Tuning a minibinder against a phage protein

The target is a protein from a phage, a virus that infects bacteria, and the sequence used here may be just one domain of it. The binding site is a set of β-strands rich in aromatic residues, together with the polar, often acidic loops beside them.

Target sequence: MFALQNKNTKQIMKVSYYFTNSDAGVEFDSQGDYFYLENDREELKKLLEFYREEGKITQFDDYPECGVGELDGYEIVEIELVVK

The starting binder, a 94-residue miniprotein: GSRNLRVRLRLDDGSTVSVLLTLFEDDDGNSYAILRYPDDIEISDDFIKKLVKFFRALIQRFLPVDLDDDDYDASVDRFVGEDTVYQVFLFQRR

Backbone model:
Amino acid sequence: MFALQNKNTKQIMKVSYYFTNSDAGVEFDSQGDYFYLENDREELKKLLEFYREEGKITQFDDYPECGVGELDGYEIVEIELVVK
Amino acid sequence: GSRNLRVRLRLDDGSTVSVLLTLFEDDDGNSYAILRYPDDIEISDDFIKKLVKFFRALIQRFLPVDLDDDDYDASVDRFVGEDTVYQVFLFQRR
Repeated sequence: MFALQNKNTKQIMKVSYYFTNSDAGVEFDSQGDYFYLENDREELKKLLEFYREEGKITQFDDYPECGVGELDGYEIVEIELVVK
Repeated sequence: GSRNLRVRLRLDDGSTVSVLLTLFEDDDGNSYAILRYPDDIEISDDFIKKLVKFFRALIQRFLPVDLDDDDYDASVDRFVGEDTVYQVFLFQRR
């Protein structure tokens, strides 16, 4: 399982799902509602490549993961969920 | 399967309301997104149409379904009960 981790703060990226009267999407925010996790590392790679090309994630399209937010300083890490 | 999600509704005055979204698939292979919000909030019909694409993407992310436009008809419906609007997005298998 893979996540995005901030190189400096070590926080794992989260998302919130939102809509307004004019748009809808995801907001990438380390204080968001849900951890943003992927089983496939390539999905996170595509997200980071899109972010580098666009300078930010666009507000709304056909995919929730292409939302708004700042991904500067985030890198892909492998994580393990441990149940105690 | 089914999932319940917190979704943030941002109003024109800059305030935010947390609303409940339920995503599920029935035994016939139809998929649903049910958005519940207070009845004193109005969402335009034009924006409801835009939300169809957003909720299709959310269903595909959280449920093991592929809602191809060629295979599914999308429709919307609305119910009001006990001061709550239930906005339903239905993706019905052809």

Every structure here is computed, and each outcome comes from comparing predicted interfaces, with nothing measured in the lab.

At the start, the binder's first strand pairs with the target's Y17 and F19 through backbone hydrogen bonds from R8 and R10. Several hydrophobic binder side chains surround the target's F19, while the binder's first helix lies along the stretch from there to G25. Each variant is built on the baseline, the best design up to that point, and compared with it.

The first variant, D46N in the binder's first helix, is predicted to strengthen binding. Neither side chain keeps a steady contact with the target, and the salt bridge from the binder's R6 to the target's D33 is lost, so the contacts do not explain the gain. Removing a negative charge may suit an acidic target. D46N enters the baseline.

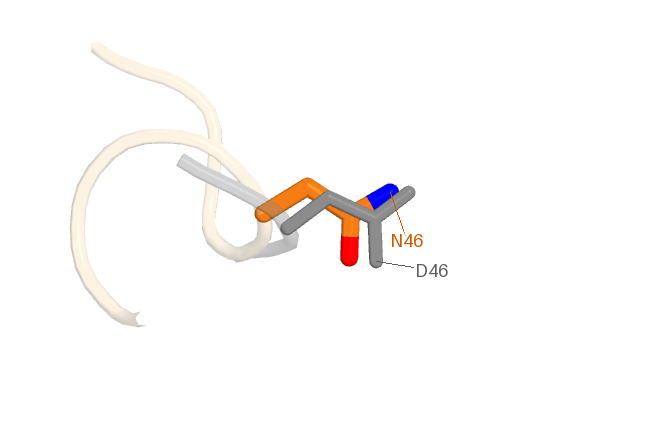
D46N with the old binder overlaid on the new pose, the old side chain gray and the new one orange; target residues, blue in these close-ups, are too distant to appear here. These views use one predicted model apiece and draw its polar contacts as dashes; the text counts only contacts that most of the models share.

F54L, further along the helix, is predicted to weaken binding. The phenylalanine rests against the target's F19, S22, D23 and A24, and leucine keeps all but A24. In this setting the shorter reach may matter, despite new contacts from the binder's R6 and R8. The baseline keeps F54.

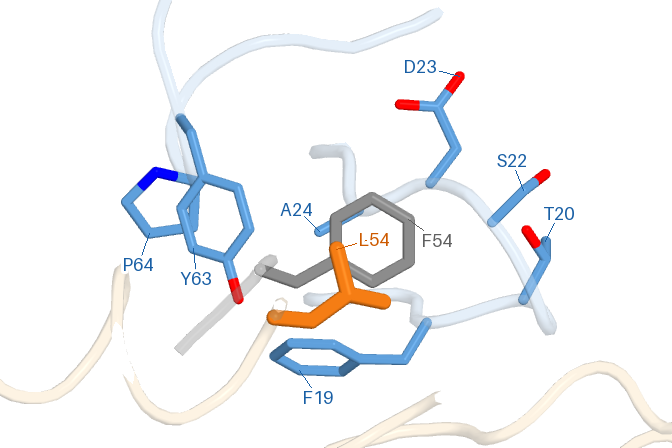
F54L with the target's F19, T20, S22, D23, A24, Y63 and P64.

With K50L, also in the helix, predicted affinity is lower. Lysine lies against the target's N21, whereas leucine only grazes S22. A hydrophobic side chain is probably a poor match for this polar loop, and K50 stays.

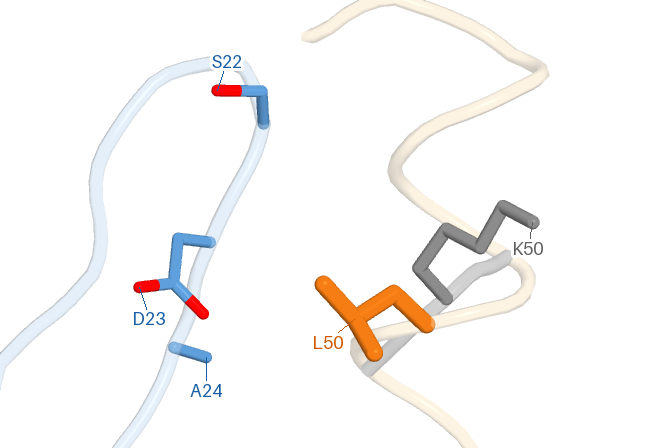
K50L beside the target's S22, D23 and A24, with the old binder overlaid on the new pose.

L9H/F47V changes the first strand and the helix together, and ranks better. Leucine 9 touched only the target's F19; histidine also reaches T20 and hydrogen-bonds to the F19 backbone. At 47, the smaller valine shifts the contact from the target's T20 and N21 to N21 and S22. The binder's K50 gains a hydrogen bond to the S22 backbone, F54 reaches the target's V26, and the R6 salt bridge returns. The loop seems to settle differently against the binder, though this variant cannot divide the credit. Both replacements are carried forward.

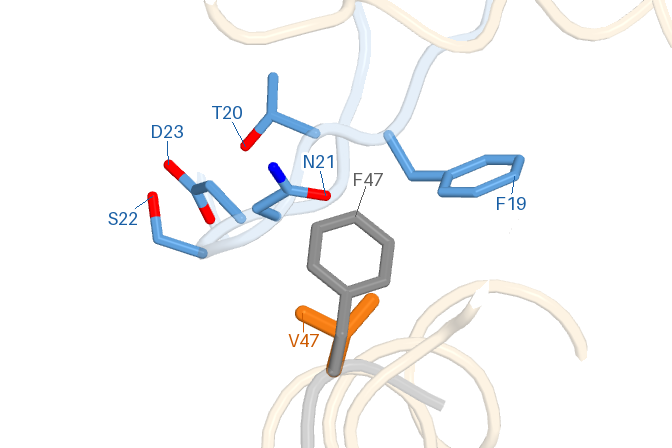
F47V and the target's F19 through D23, with the old binder overlaid on the new pose.

V7M/R10Y, both in the first strand, leaves predicted affinity about where it was. Methionine keeps the target's Y17 and Y18 but loses F19, as does the binder's L51. Tyrosine preserves the arginine's backbone pairing and its packing on the target's Y18 and T20, and trades the salt bridge with E27 for a hydrogen bond. That may be an adequate substitute, but the pair is not adopted.

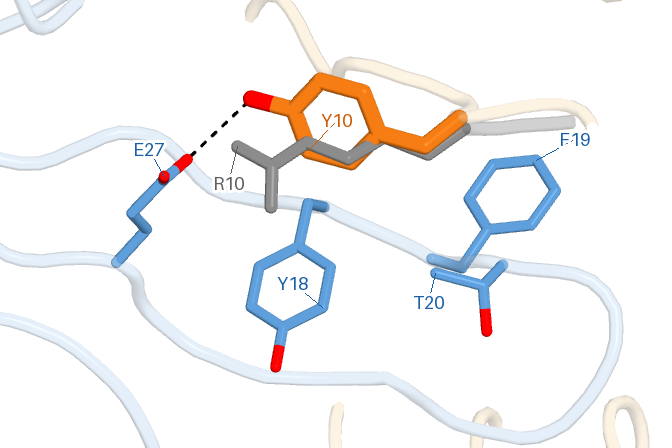
R10Y with the target's Y18, F19, T20 and E27.

V7Y/F54Y puts a tyrosine in both strand and helix, and is predicted to be harmful. Position 7 still touches the target's Y17, Y18 and F19, while position 54 keeps A24, G25 and V26 but loses Y17. Along the loop, the binder's D12 and K50 lose hydrogen bonds as S44 and N46 gain them. Extra bulk may be nudging the loop aside, though either tyrosine could be responsible. Neither is kept.

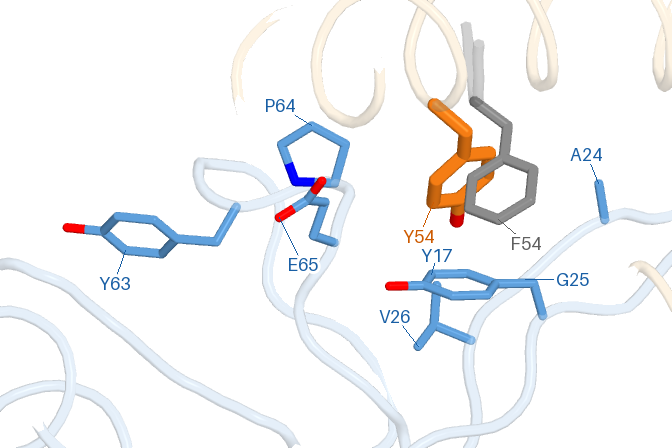
F54Y among the target's Y17, A24, G25, V26, Y63, P64 and E65.

K50N is predicted to be harmless. This is surprising, because lysine now hydrogen-bonds to the target's S22 backbone and forms a salt bridge with D23, while asparagine scarcely reaches S22. The binder's R61 also loses its bonds to the target's L37 and E38. Given the earlier leucine result, polarity may count for more here than charge, although the baseline has changed in between. With nothing gained, lysine remains.

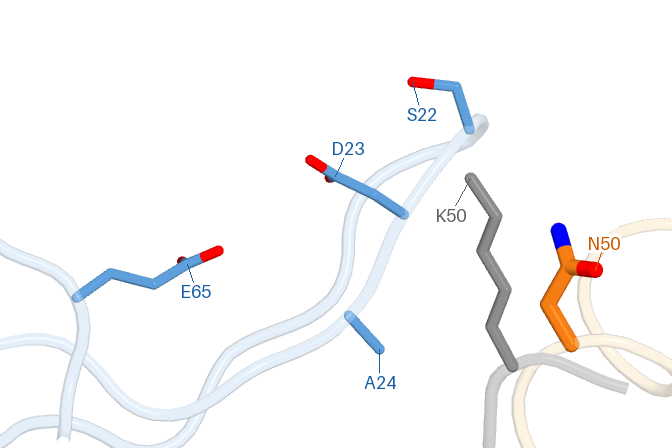
K50N near the target's S22, D23, A24 and E65.

D69P, in a binder loop, ranks about level with the baseline. Neither residue makes a lasting contact with the target, and the loop apparently accommodates proline's rigid backbone. The replacement is left out.

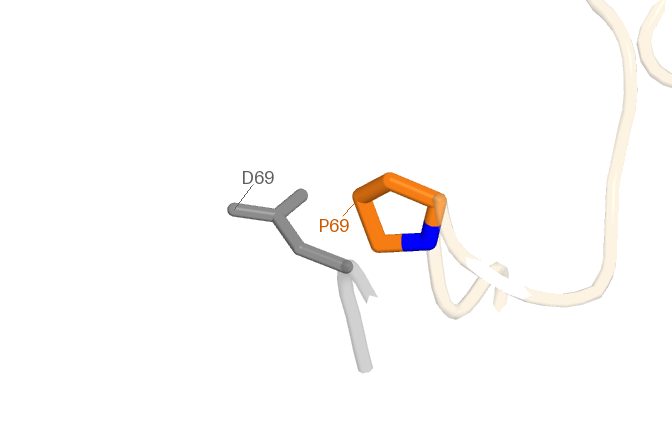
D69P, with no target residue near enough to be drawn.

A57W, in the helix, makes little difference to predicted binding. Alanine just brushes the target's P64, whereas tryptophan lies against V26, Y63 and P64, and the binder's F54 reaches P64 too. There seems to be room for a large ring, but the added contact brings no clear benefit, so A57 stays.

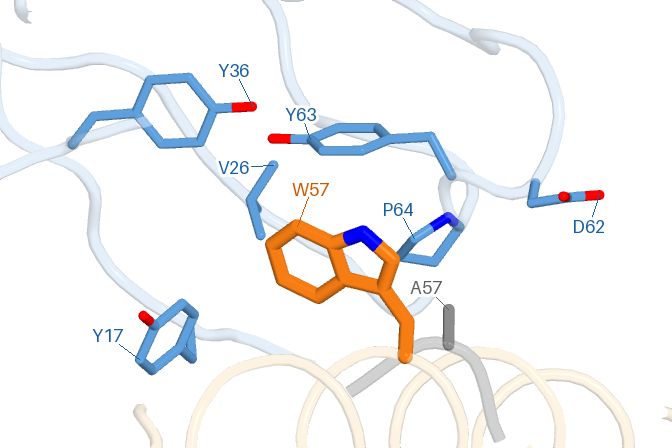
A57W with the target's Y17, V26, Y36, D62, Y63 and P64.

N4D/F54T is predicted to be neutral. In the first strand, position 4 loses a faint contact with the target's Y34. In the helix, threonine keeps only G25 from the phenylalanine's patch of Y17, A24, G25 and V26, and binder contacts along the loop shift from N21 toward S22 and D23. Unless the replacements offset each other, this baseline does not seem to need a ring at 54. The pair is set aside.

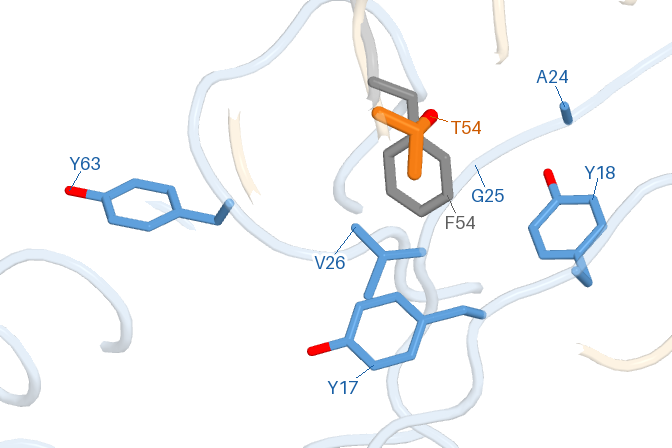
F54T with the target's Y17, Y18, A24, G25, V26 and Y63.

For R8Q, in the first strand, predicted affinity is essentially unchanged. Glutamine keeps the backbone pairing with the target's Y17 and F19. In place of the salt bridge with D33, it hydrogen-bonds to S16 and D33 and leans on Y18, while the binder's D12 loses its bond to N21. A neutral polar side chain can apparently do this job, but R8 is retained.

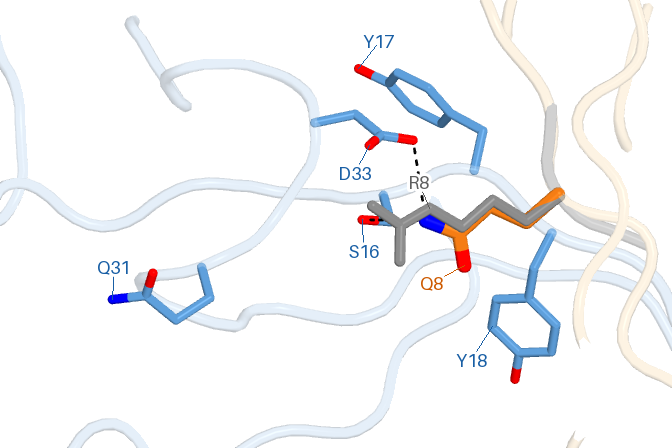
R8Q with the target's S16, Y17, Y18, Q31 and D33.

I43R, in the binder loop before the helix, ranks far worse. Isoleucine is part of the hydrophobic cluster around the target's F19, and with arginine there is no reliable model of the complex to inspect. A long, charged side chain probably disrupts that cluster, and the variant is dropped.

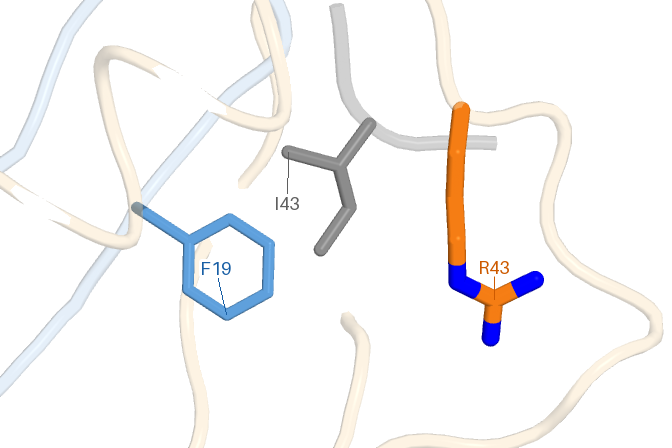
I43R beside the target's F19, with the variant overlaid on the earlier design's pose.

A57P is predicted to weaken binding severely. The alanine's contact with the target's P64 is marginal, yet the proline variant cannot be placed on the target with confidence. Since tryptophan was tolerated here, the likely problem is the backbone: proline lacks the amide hydrogen that a helix needs for its internal bonds. The baseline keeps alanine.

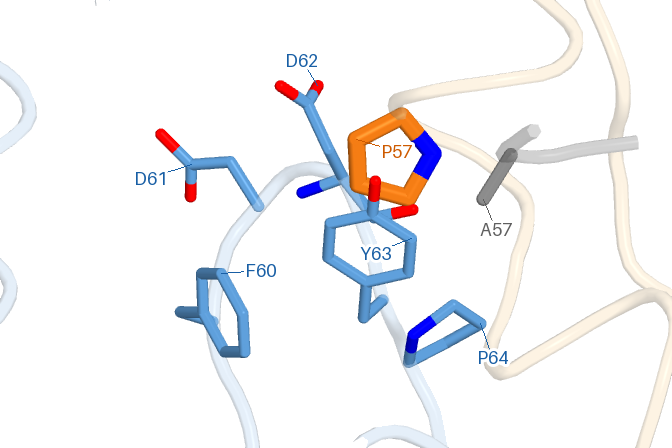
A57P near the target's F60 through P64, with the variant overlaid on the earlier design's pose.

With L5E, in the first strand, predicted affinity is much lower. Leucine hardly meets the target's Y34, while glutamate both packs against it and hydrogen-bonds to it. The binder's D12, V47 and K50 lose or exchange loop contacts, but similar shifts accompanied N4D/F54T at no cost, so the contacts explain little. Leucine may support the binder's own fold, or an added negative charge may be unwelcome near this target. L5 stays.

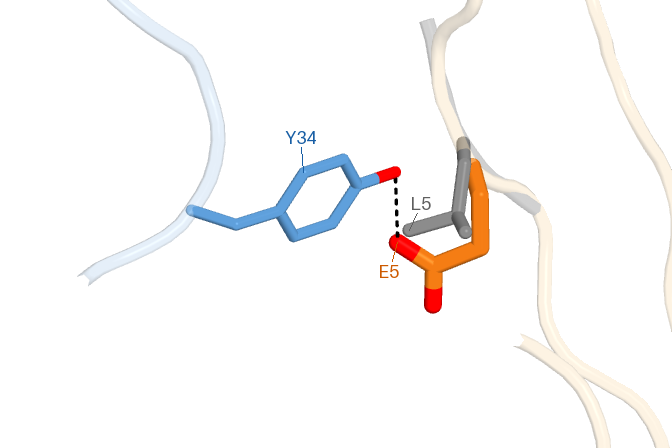
L5E and the target's Y34, with the old binder overlaid on the new pose.

V7K, two positions along the strand, is predicted to be very harmful. Valine sits against the target's Y17, Y18 and F19, and the lysine variant yields no trustworthy pose. Methionine, also long but uncharged, was tolerated alongside R10Y, which points to the cost of burying a charge among these rings. V7 is kept.

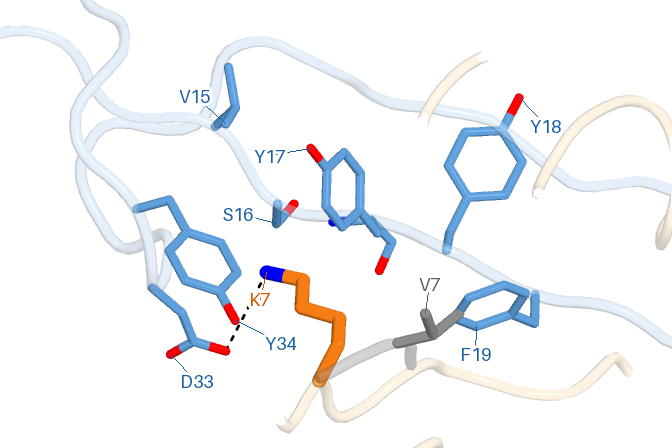
V7K with the target's V15 through F19, D33 and Y34.

F54L, now made on a baseline containing L9H/F47V, is predicted to strengthen binding. Leucine touches only the target's G25, giving up Y17, A24 and V26. Meanwhile the binder's K50 packs against D23 and its K53 forms a salt bridge with the target's D61, so a smaller side chain may let the helix seat better. The same replacement ranked worse before L9H/F47V, when position 54 faced a partly different patch, so its value appears to depend on its surroundings. F54L joins the baseline.

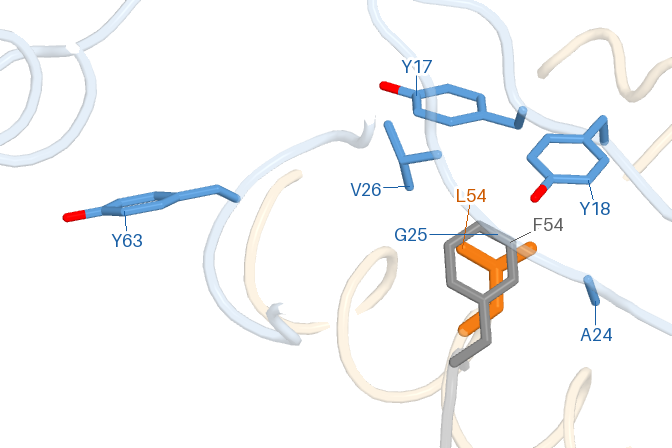
F54L with the target's Y17, Y18, A24, G25, V26 and Y63.

H9L restores the original strand residue and ranks worse. Histidine touches the target's F19 and T20, and leucine only F19. The binder's R8 gains contact with Y18 and its Y37 with F19, but R8 loses a salt bridge to the target's D29, V47 leaves F19, and K50 loses its bond to the S22 backbone. This isolates histidine as better than leucine in the present baseline, so H9 remains.

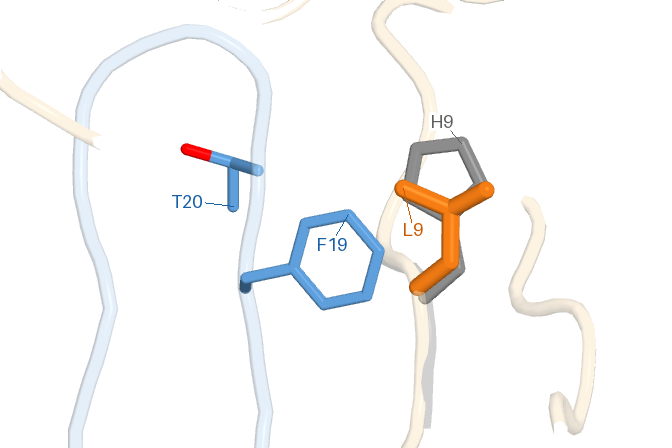
H9L with the target's F19 and T20.

H9F is predicted to be harmless. Phenylalanine covers the target's F19 and T20 just as histidine does; the binder's R10 picks up T20, and its K53 loses the salt bridge with D61. Together with the leucine result, this suggests that a flat ring reaching both residues matters more than histidine's polarity. The baseline is unchanged.

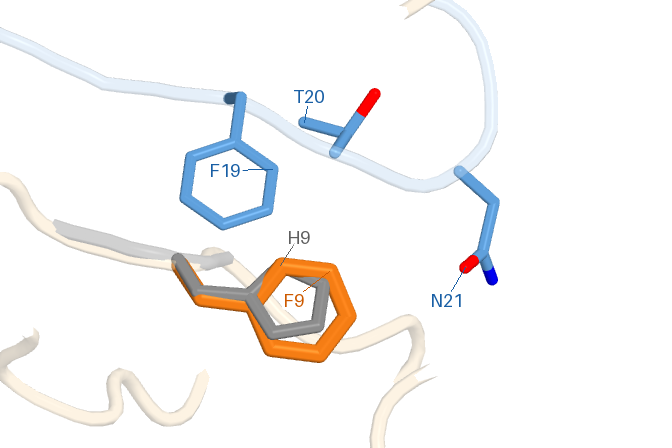
H9F with the target's F19, T20 and N21.

The best design overall carries L9H/D46N/F47V/F54L. It ranks far better than the start, and its interface is predicted with confidence.

Final sequence: GSRNLRVRHRLDDGSTVSVLLTLFEDDDGNSYAILRYPDDIEISDNVIKKLVKLFRALIQRFLPVDLDDDDYDASVDRFVGEDTVYQVFLFQRR

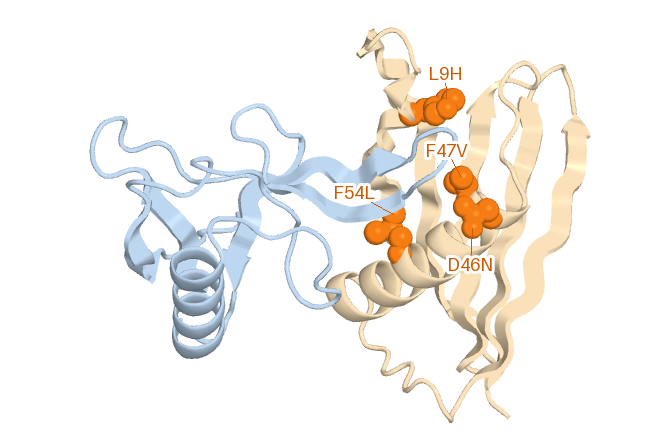
The final complex, with the target pale blue, the binder pale orange and the side chains that differ from the start as orange spheres.

For this target, the predictions favor a binder that pairs a strand with the target's Y17 and F19 and encloses the F19 ring. Binder positions 8 and 10 supply the backbone bonds, and their side chains meet the target's acidic residues, with arginine or a neutral hydrogen-bonding residue. The enclosure comes from V7, V19, L35, I43, V47 and L51, plus a ring at 9, either histidine or phenylalanine, that also reaches the target's T20. The binder's L58 and F62 cover Y17, while R6 and R61 pair with the target's D33 and E38.

Along the helix, the models favor asparagine over aspartate at 46, a polar residue at 50, and leucine at 54 once H9 and V47 are in place. They argue against a positive charge at 7 or 43, glutamate at 5, leucine at 50 and proline at 57. A tryptophan at 57 adds contact but no predicted affinity, so the predictions favor a well-fitted, uncharged pocket for the target's F19 over extra bulk at the rim.